The target was a cysteine methyltransferase from a Rhodospirillaceae bacterium.

Target sequence: MAASEATAEKTPSRALEARIHQVTRQIPVGQVATYGQIALVAGSNTARRVGRAMAMLPMGSDVPWHRVINSQGKIAIRRDGGPNPEQTRRLRDEGVRLDRQGRVDLQAVAWPGPSLQWLEANGYDIEDLILRSQRKGRKGAWVNWKL

Starting antibody Fv, with the heavy (H:) and light (L:) chains each numbered sequentially: VH: QVQLVQSGAEVKKPGSSVKVSCKASGYTFTSSNIHWVRQAPGQGLEWIGYINPSNGYTEYNQKFKDKATITADESTNTAYMELSSLRSEDTAVYYCARMEYALAYWGQGTLVTVSS VL: DIQMTQSPSTLSASVGDRVTITCSASSSSGYIHWYQQKPGKAPKLLIYTDSNLKSGVPARFSGSGSGTEFTLTISSLQPDDFATYYCHQDGFRSDTFGQGTKVEVK

Folding the sequences together gives this model.
Amino acid sequence: MAASEATAEKTPSRALEARIHQVTRQIPVGQVATYGQIALVAGSNTARRVGRAMAMLPMGSDVPWHRVINSQGKIAIRRDGGPNPEQTRRLRDEGVRLDRQGRVDLQAVAWPGPSLQWLEANGYDIEDLILRSQRKGRKGAWVNWKL
Amino acid sequence: QVQLVQSGAEVKKPGSSVKVSCKASGYTFTSSNIHWVRQAPGQGLEWIGYINPSNGYTEYNQKFKDKATITADESTNTAYMELSSLRSEDTAVYYCARMEYALAYWGQGTLVTVSS
Amino acid sequence: DIQMTQSPSTLSASVGDRVTITCSASSSSGYIHWYQQKPGKAPKLLIYTDSNLKSGVPARFSGSGSGTEFTLTISSLQPDDFATYYCHQDGFRSDTFGQGTKVEVK
Repeated sequence: MAASEATAEKTPSRALEARIHQVTRQIPVGQVATYGQIALVAGSNTARRVGRAMAMLPMGSDVPWHRVINSQGKIAIRRDGGPNPEQTRRLRDEGVRLDRQGRVDLQAVAWPGPSLQWLEANGYDIEDLILRSQRKGRKGAWVNWKL
Repeated sequence: QVQLVQSGAEVKKPGSSVKVSCKASGYTFTSSNIHWVRQAPGQGLEWIGYINPSNGYTEYNQKFKDKATITADESTNTAYMELSSLRSEDTAVYYCARMEYALAYWGQGTLVTVSS
Repeated sequence: DIQMTQSPSTLSASVGDRVTITCSASSSSGYIHWYQQKPGKAPKLLIYTDSNLKSGVPARFSGSGSGTEFTLTISSLQPDDFATYYCHQDGFRSDTFGQGTKVEVK
């Protein structure tokens, strides 16, 4: 039981992966979202599964993975300790400012989440999402929704 | 073709205000920050601040925090900078510029002259 | 806040000379960009993100440096290159320009 749940927690199901990609595609050029924000909307219990889904993207994918960053406002760090250069390049091409440590100002560029209209059109449970967003607090899982 | 077109030159008296416009075309207006930079006669470039047109977020050089107000109107693809309580040392050319990986696109500049 | 010190303030040179302009920052956290400006005109981006040449800019221009010390080099000065040059650090929440270097005819 515990080992099975730990393994499932690291690798998202095909359905969850598809929702993660669907939500990620809604992030506009020049804005960013956190792994926790994507997890909230897509229905993942952990931000780690979102990170795994981004890492598993095929070469040349059109999913804008570069717009997903951690709750401290930092982009992915390579094993060598430096910020991911491709993510840096893509974000800077979109006018997103980064420091040399790969950190952005979330207040300046944070995406408020998908519209309620888009969520309804795509079969999301609006009341559940709003309730869950209030329970998690606002740091790193930011959305601008009202009932 | 990316283009930033600014409003025309202004002559103002000390104590008054001025609002400079910067109309953007050739790209999605909300996809990039708009920066404002000034250059006093014979002097260097001085950063004033920026706006993110998608959410209205602004940052200012502390020197200009009580002098400049930057706004944007998505419906007209126009950024604005208002300067208040004008003094003679505010005489300068004011530029708007689009931020990408750097300030790659600049408006033509707007001369604001403050004299009695 | 971040201070940018450009050196020299004025540089006299001849066509064909190798020209070097330096820019010193008080902080190492931001990226350095270089601009050319001619009288009555808006600045023009030459080099972005320390060393990347902007499309359409001649290859005789190069940027280098790390930490707090950065250099713009013109390998063989041409008549079109007599202008004023600015370094610019884009910081986390602020931007700073150097005071400028005027490159003039010797």

All the structures and outcomes described here were computed, and none was measured experimentally.

The first mutant, H:S54A in CDR-H2, had better predicted affinity than the starting design. The serine had hydrogen-bonded to the target's Gln31 and rested against it, whereas alanine kept only the nonpolar contact. Elsewhere, L:Thr49 lost its hydrogen bond to target Arg92. The hydroxyl was evidently dispensable, perhaps because its bond barely repaid the cost of shedding water. This mutant became the baseline.

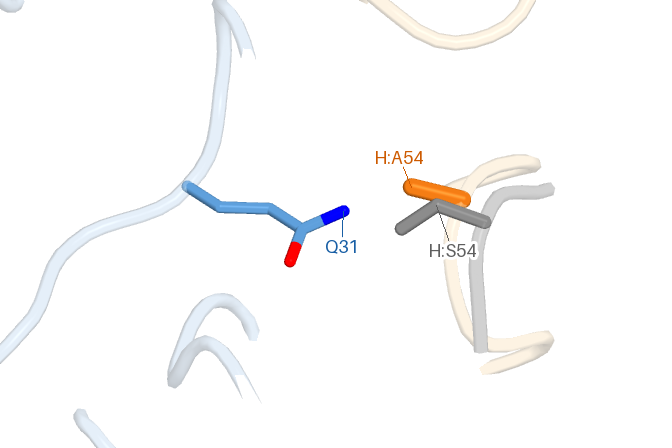
H:S54A beside target Gln31, with the old side chain in gray, the new one in orange and the target in blue. Here and below, any dashes link polar atoms that lie close in one sampled model; the description keeps to bonds found in a majority of the models.

When H:N33L was introduced into CDR-H1, predicted binding improved. Asparagine had only grazed the target's Gly95 and Arg97, while leucine settled against Arg97, plausibly because an arginine's long stem offers some nonpolar surface. L:Thr49 also regained its bond to Arg92, and L:Arg93 formed one to target Gln107. The mutation was carried forward.

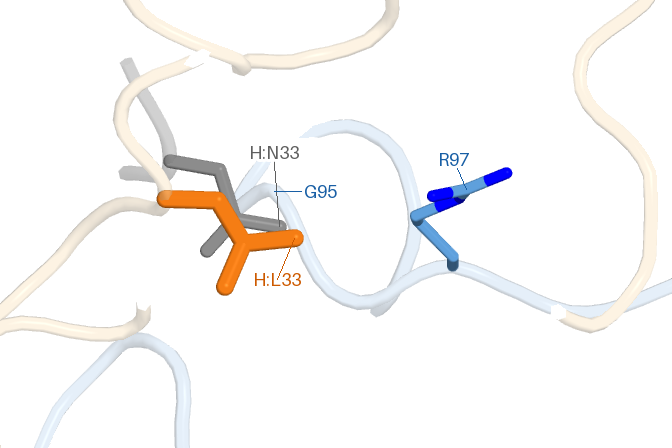
H:N33L with target Gly95 and Arg97.

L:S28A, in CDR-L1, yielded a binder predicted to hold the target about as firmly as the baseline did. This residue hydrogen-bonded to target Arg100 through its backbone, which alanine could do as well as serine. The baseline kept the serine.

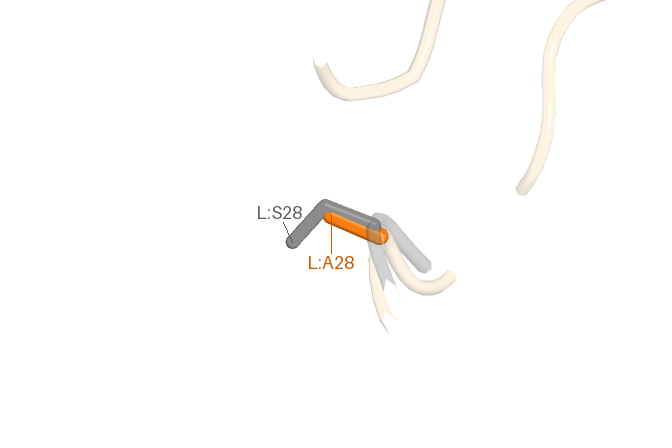
L:S28A, with no target residue near enough to be drawn.

With L:G30D and L:D90K in place together, predicted binding fell sharply. The backbone of L:Gly30 in CDR-L1 had bonded to target Arg100, and L:Asp90 in CDR-L3 had formed a salt bridge with target Arg92. The mutant could not be placed reliably, so its contacts were unknown. Lysine would bring a positive charge up to an arginine, and replacing glycine could strain the loop, but the two effects could not be separated.

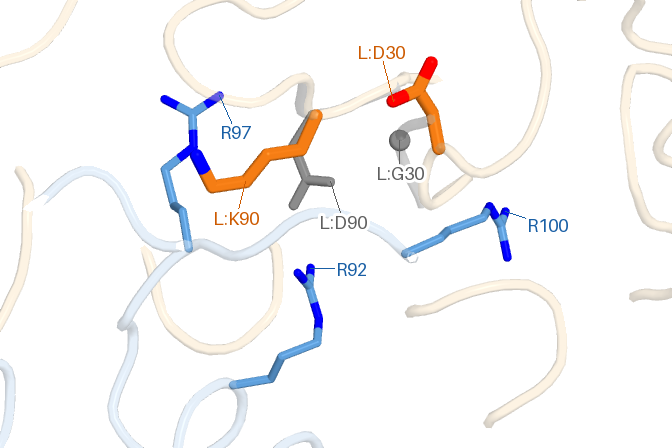
L:D90K and L:G30D, laid onto the earlier design's pose, with target Arg92, Arg97 and Arg100.

Following H:E100G in CDR-H3, the target was predicted to be bound less well than by the baseline. The glutamate had lain at the fringe of target Arg92, Asp93 and Gly95. Glycine remained near only Gly95, and L:His33 lost its hydrogen bond to Arg92. Such light contacts hardly explained the decline, although glycine may have loosened the loop or removed a useful negative charge near the arginine.

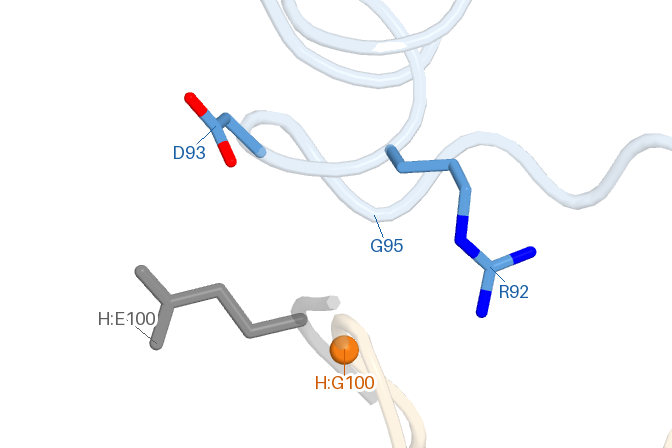
H:E100G with target Arg92, Asp93 and Gly95.

Predicted affinity for the CDR-L1 mutant L:Y31D was far below the baseline's. The tyrosine had lain against target Arg92, Asp99 and Arg100, and without it no dependable binding mode emerged. An acid might seem a natural partner for those arginines, but aspartate probably could not replace the ring's broad surface, and Asp99 may have repelled it.

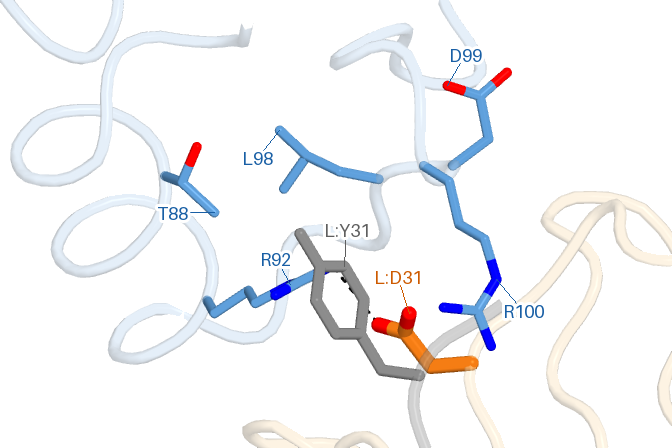
L:Y31D among target Thr88, Arg92, Leu98, Asp99 and Arg100.

When H:H35W was introduced into CDR-H1, predicted binding declined steeply. Histidine and tryptophan alike only brushed target Arg97, but the surroundings shifted. L:Asp90 gained a salt bridge to Arg97, and the backbone of L:Phe92 bonded to it too. H:Asn55 lost its bond to the backbone of target Ala108, while near target Asp105, L:Arg93 lost its close packing and H:Glu59 no longer made an unfavorable approach. These mixed changes did not account for so large a loss. The bulky indole may have crowded the region where the two variable domains meet.

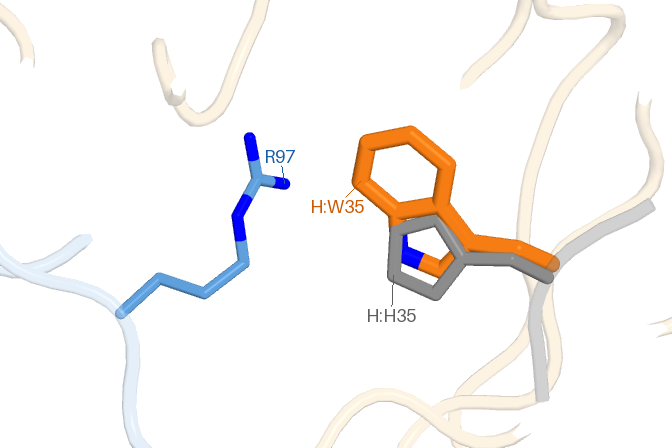
H:H35W near target Arg97.

H:Y57N with L:S94N gave a binder expected to grip the target far less firmly, and its position on the target was uncertain. In the baseline, H:Tyr57 of CDR-H2 had covered target Gln107 and Ala108, and the backbone of L:Ser94 in CDR-L3 had bonded to target Arg97. Losing the aromatic surface was a plausible cause, although a disturbed CDR-L3 could also have contributed.

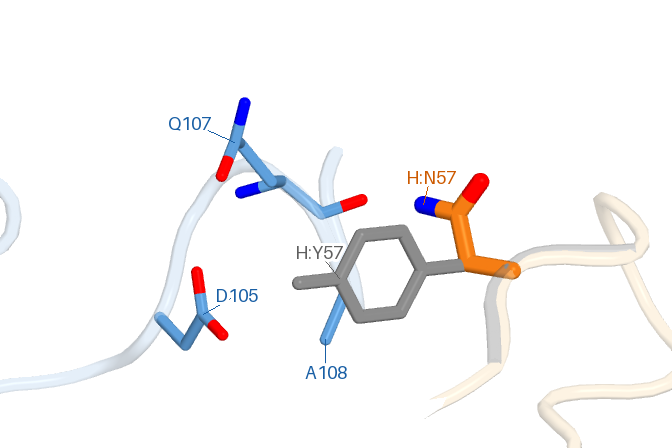
H:Y57N, laid onto the earlier design's pose, with target Asp105, Gln107 and Ala108.

With H:L33D in place, computed binding dropped a long way. Where leucine had rested on target Arg97, aspartate only skimmed it and Gly95, forming no salt bridge. L:His33 and L:Asp90 let go of target Arg92, and L:Ser94 of Arg97. New contacts from H:Tyr101 to target Arg92 and Asp93, and from L:Phe92 to target Asp99, did not compensate. Since the similarly sized asparagine had been tolerated, the likely problem was an unpaired charge upsetting the network around the arginines.

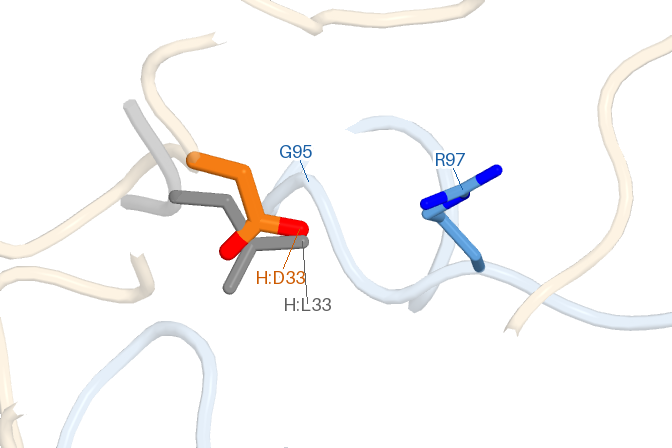
H:L33D with target Gly95 and Arg97.

Following the paired CDR-H3 mutations H:M99L and H:Y101A, the target was predicted to be bound better than by the baseline. Leucine lay against target Arg97 as methionine had. H:Ala101 preserved the tyrosine's backbone hydrogen bonds to target Arg92 and nestled against that residue, where the tyrosine had leaned on target Asp93. H:Leu33, meanwhile, eased away from Arg97. The ring at H:101 thus appeared unnecessary, though neither mutation could be credited alone. Both entered the baseline.

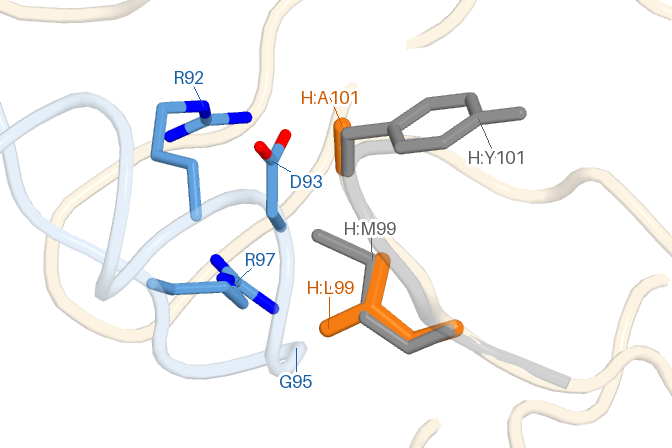
H:Y101A and H:M99L with target Arg92, Asp93, Gly95 and Arg97.

The predicted affinity of H:L33G was about level with that of the new baseline. The leucine by now only grazed target Arg97, and glycine made no lasting contact. H:Glu59 gained a salt bridge to Arg97, H:Tyr57 a hydrogen bond to target Asp105, and L:Phe70 a contact with target Arg100, while L:Thr49 and L:Gly91 lost their bonds to target Arg92 and Arg97, respectively. Leucine seemed to matter less in this background, but it stayed in the baseline.

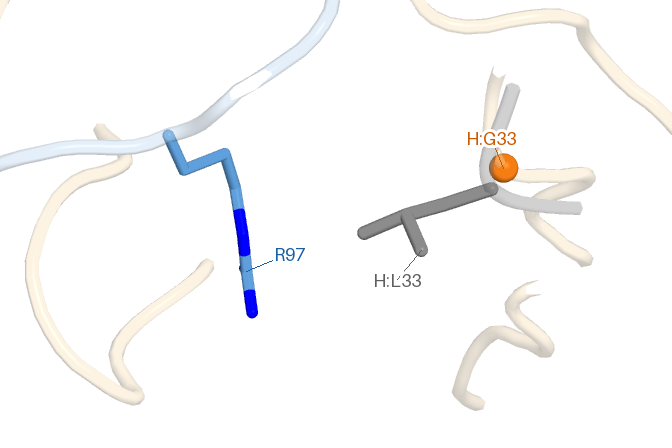
H:L33G near target Arg97.

When L:D50T was introduced into CDR-L2, predicted binding weakened greatly. The aspartate had formed a salt bridge with target Arg100, which the neutral threonine scarcely reached. L:Tyr31 also slipped off target Asp99, and the bonds from L:Thr49 to target Arg92 and from L:Arg93 to target Gln107 disappeared, although H:Tyr57 gained one to target Asp105. The charge pair probably helped to hold the whole light chain in register.

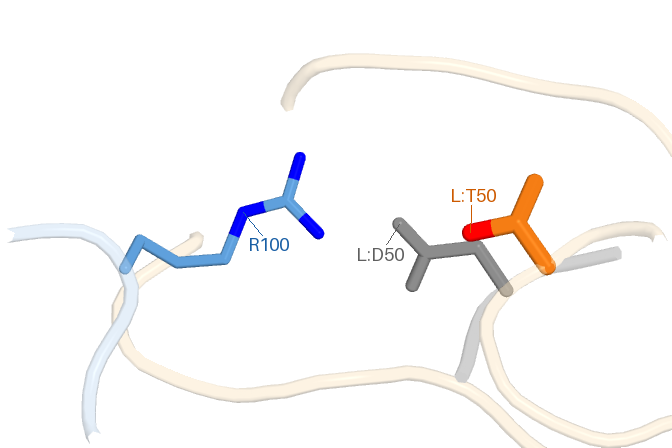
L:D50T with target Arg100.

H:Y50D combined with L:S28T produced a binder predicted to hold the target much more loosely. H:Tyr50 in CDR-H2 had lightly touched target Arg97, Asp105 and Ala108, and the aspartate made a salt bridge to Arg97. L:Thr28 retained the backbone bond to target Arg100. H:Tyr57 gained a bond to target Gln107, while H:Asn55 lost its bond to Ala108. The earlier tolerance of alanine at L:28 cast suspicion on H:Y50D, without proving it responsible. Either way, a new salt bridge had not ensured a better design.

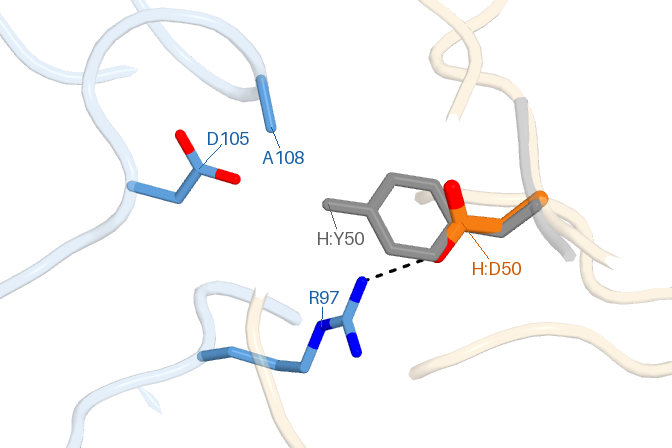
H:Y50D with target Arg97, Asp105 and Ala108.

With L:Y31D placed in the current baseline, predicted binding again fell heavily. The tyrosine had still been lying across target Arg92, Asp99 and Arg100, and the mutant again lacked a reliable pose. The altered CDR-H3 had apparently not relieved the need for this side chain.

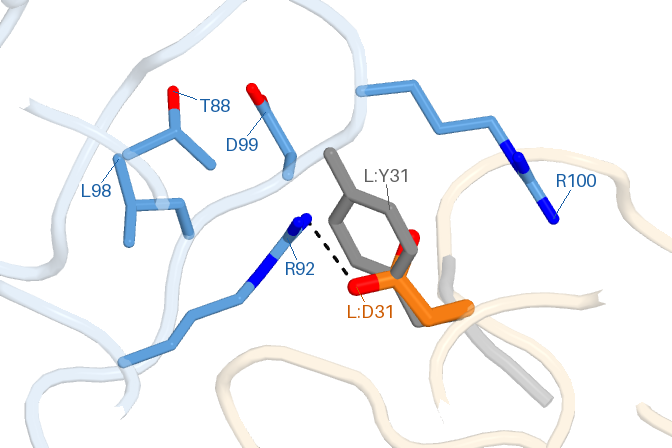
L:Y31D with target Thr88, Arg92, Leu98, Asp99 and Arg100.

Following H:A101E and L:F92L, the target was expected to be bound far worse than by the baseline. H:Glu101 kept a backbone bond to target Arg92 but lost the main-chain pairing and close fit with it, and brought its charge near target Asp93. In CDR-L3, L:Phe92 had spanned target Arg103, Val104 and Asp105. Leucine left Asp105, reached target Leu98 and Asp99, and bonded to target Arg97 through its backbone, while H:Tyr50 closed on Arg97. Both charge repulsion and the missing ring could have contributed.

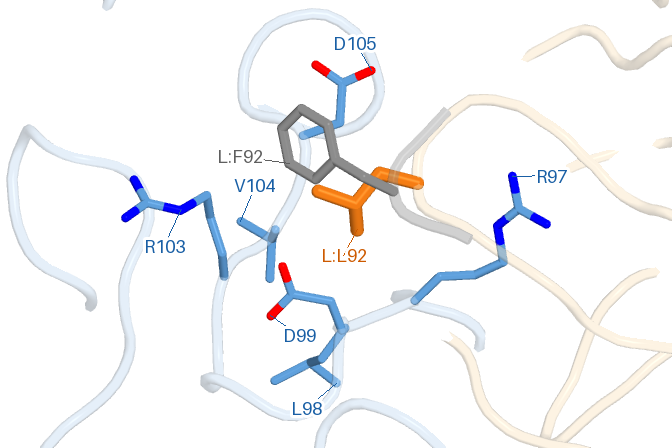
L:F92L with target Arg97, Leu98, Asp99, Arg103, Val104 and Asp105.

The best design overall carried H:N33L, H:S54A, H:M99L and H:Y101A, with the light chain unchanged. It had a confidently modelled interface and was predicted to bind far better than the starting Fv.

Its sequence was: VH: QVQLVQSGAEVKKPGSSVKVSCKASGYTFTSSLIHWVRQAPGQGLEWIGYINPANGYTEYNQKFKDKATITADESTNTAYMELSSLRSEDTAVYYCARLEAALAYWGQGTLVTVSS VL: DIQMTQSPSTLSASVGDRVTITCSASSSSGYIHWYQQKPGKAPKLLIYTDSNLKSGVPARFSGSGSGTEFTLTISSLQPDDFATYYCHQDGFRSDTFGQGTKVEVK

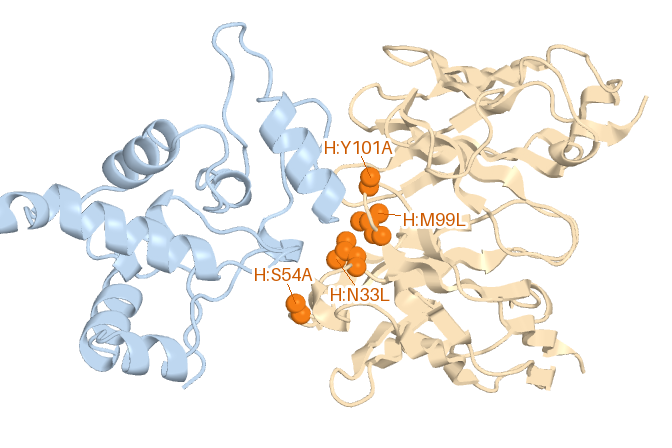
The final complex, with the target in pale blue, the binder in pale orange and the side chains that differ from the start as orange spheres.

The predictions favored a binder organized around the target's helical Arg92 and loop residues Arg97 and Arg100. These were met by the acids L:Asp90, L:Asp95 and L:Asp50, respectively, and by backbone bonds from H:101, CDR-L3 and CDR-L1. L:His33 and L:Thr49 added polar contacts to Arg92, and L:Arg93 paired with target Asp105. The clearest single-mutation evidence supported keeping the acid at L:50 and the aromatic ring at L:31, along with histidine at H:35 and glutamate at H:100. The rings of H:Tyr50, H:Tyr57 and L:Phe92 also looked worth keeping, though each was changed only alongside another mutation.

The predicted gains came from modest nonpolar side chains in the heavy chain: alanine at H:54, leucine at H:33 (later replaceable by glycine), and leucine at H:99 together with alanine at H:101. The models argued against extra bulk at H:35 and, less directly, against a positive charge facing target Arg92 or an acid beside target Asp93. Above all, they discouraged adding acids merely because an arginine lay nearby, since every mutant that gained one was predicted to bind far worse.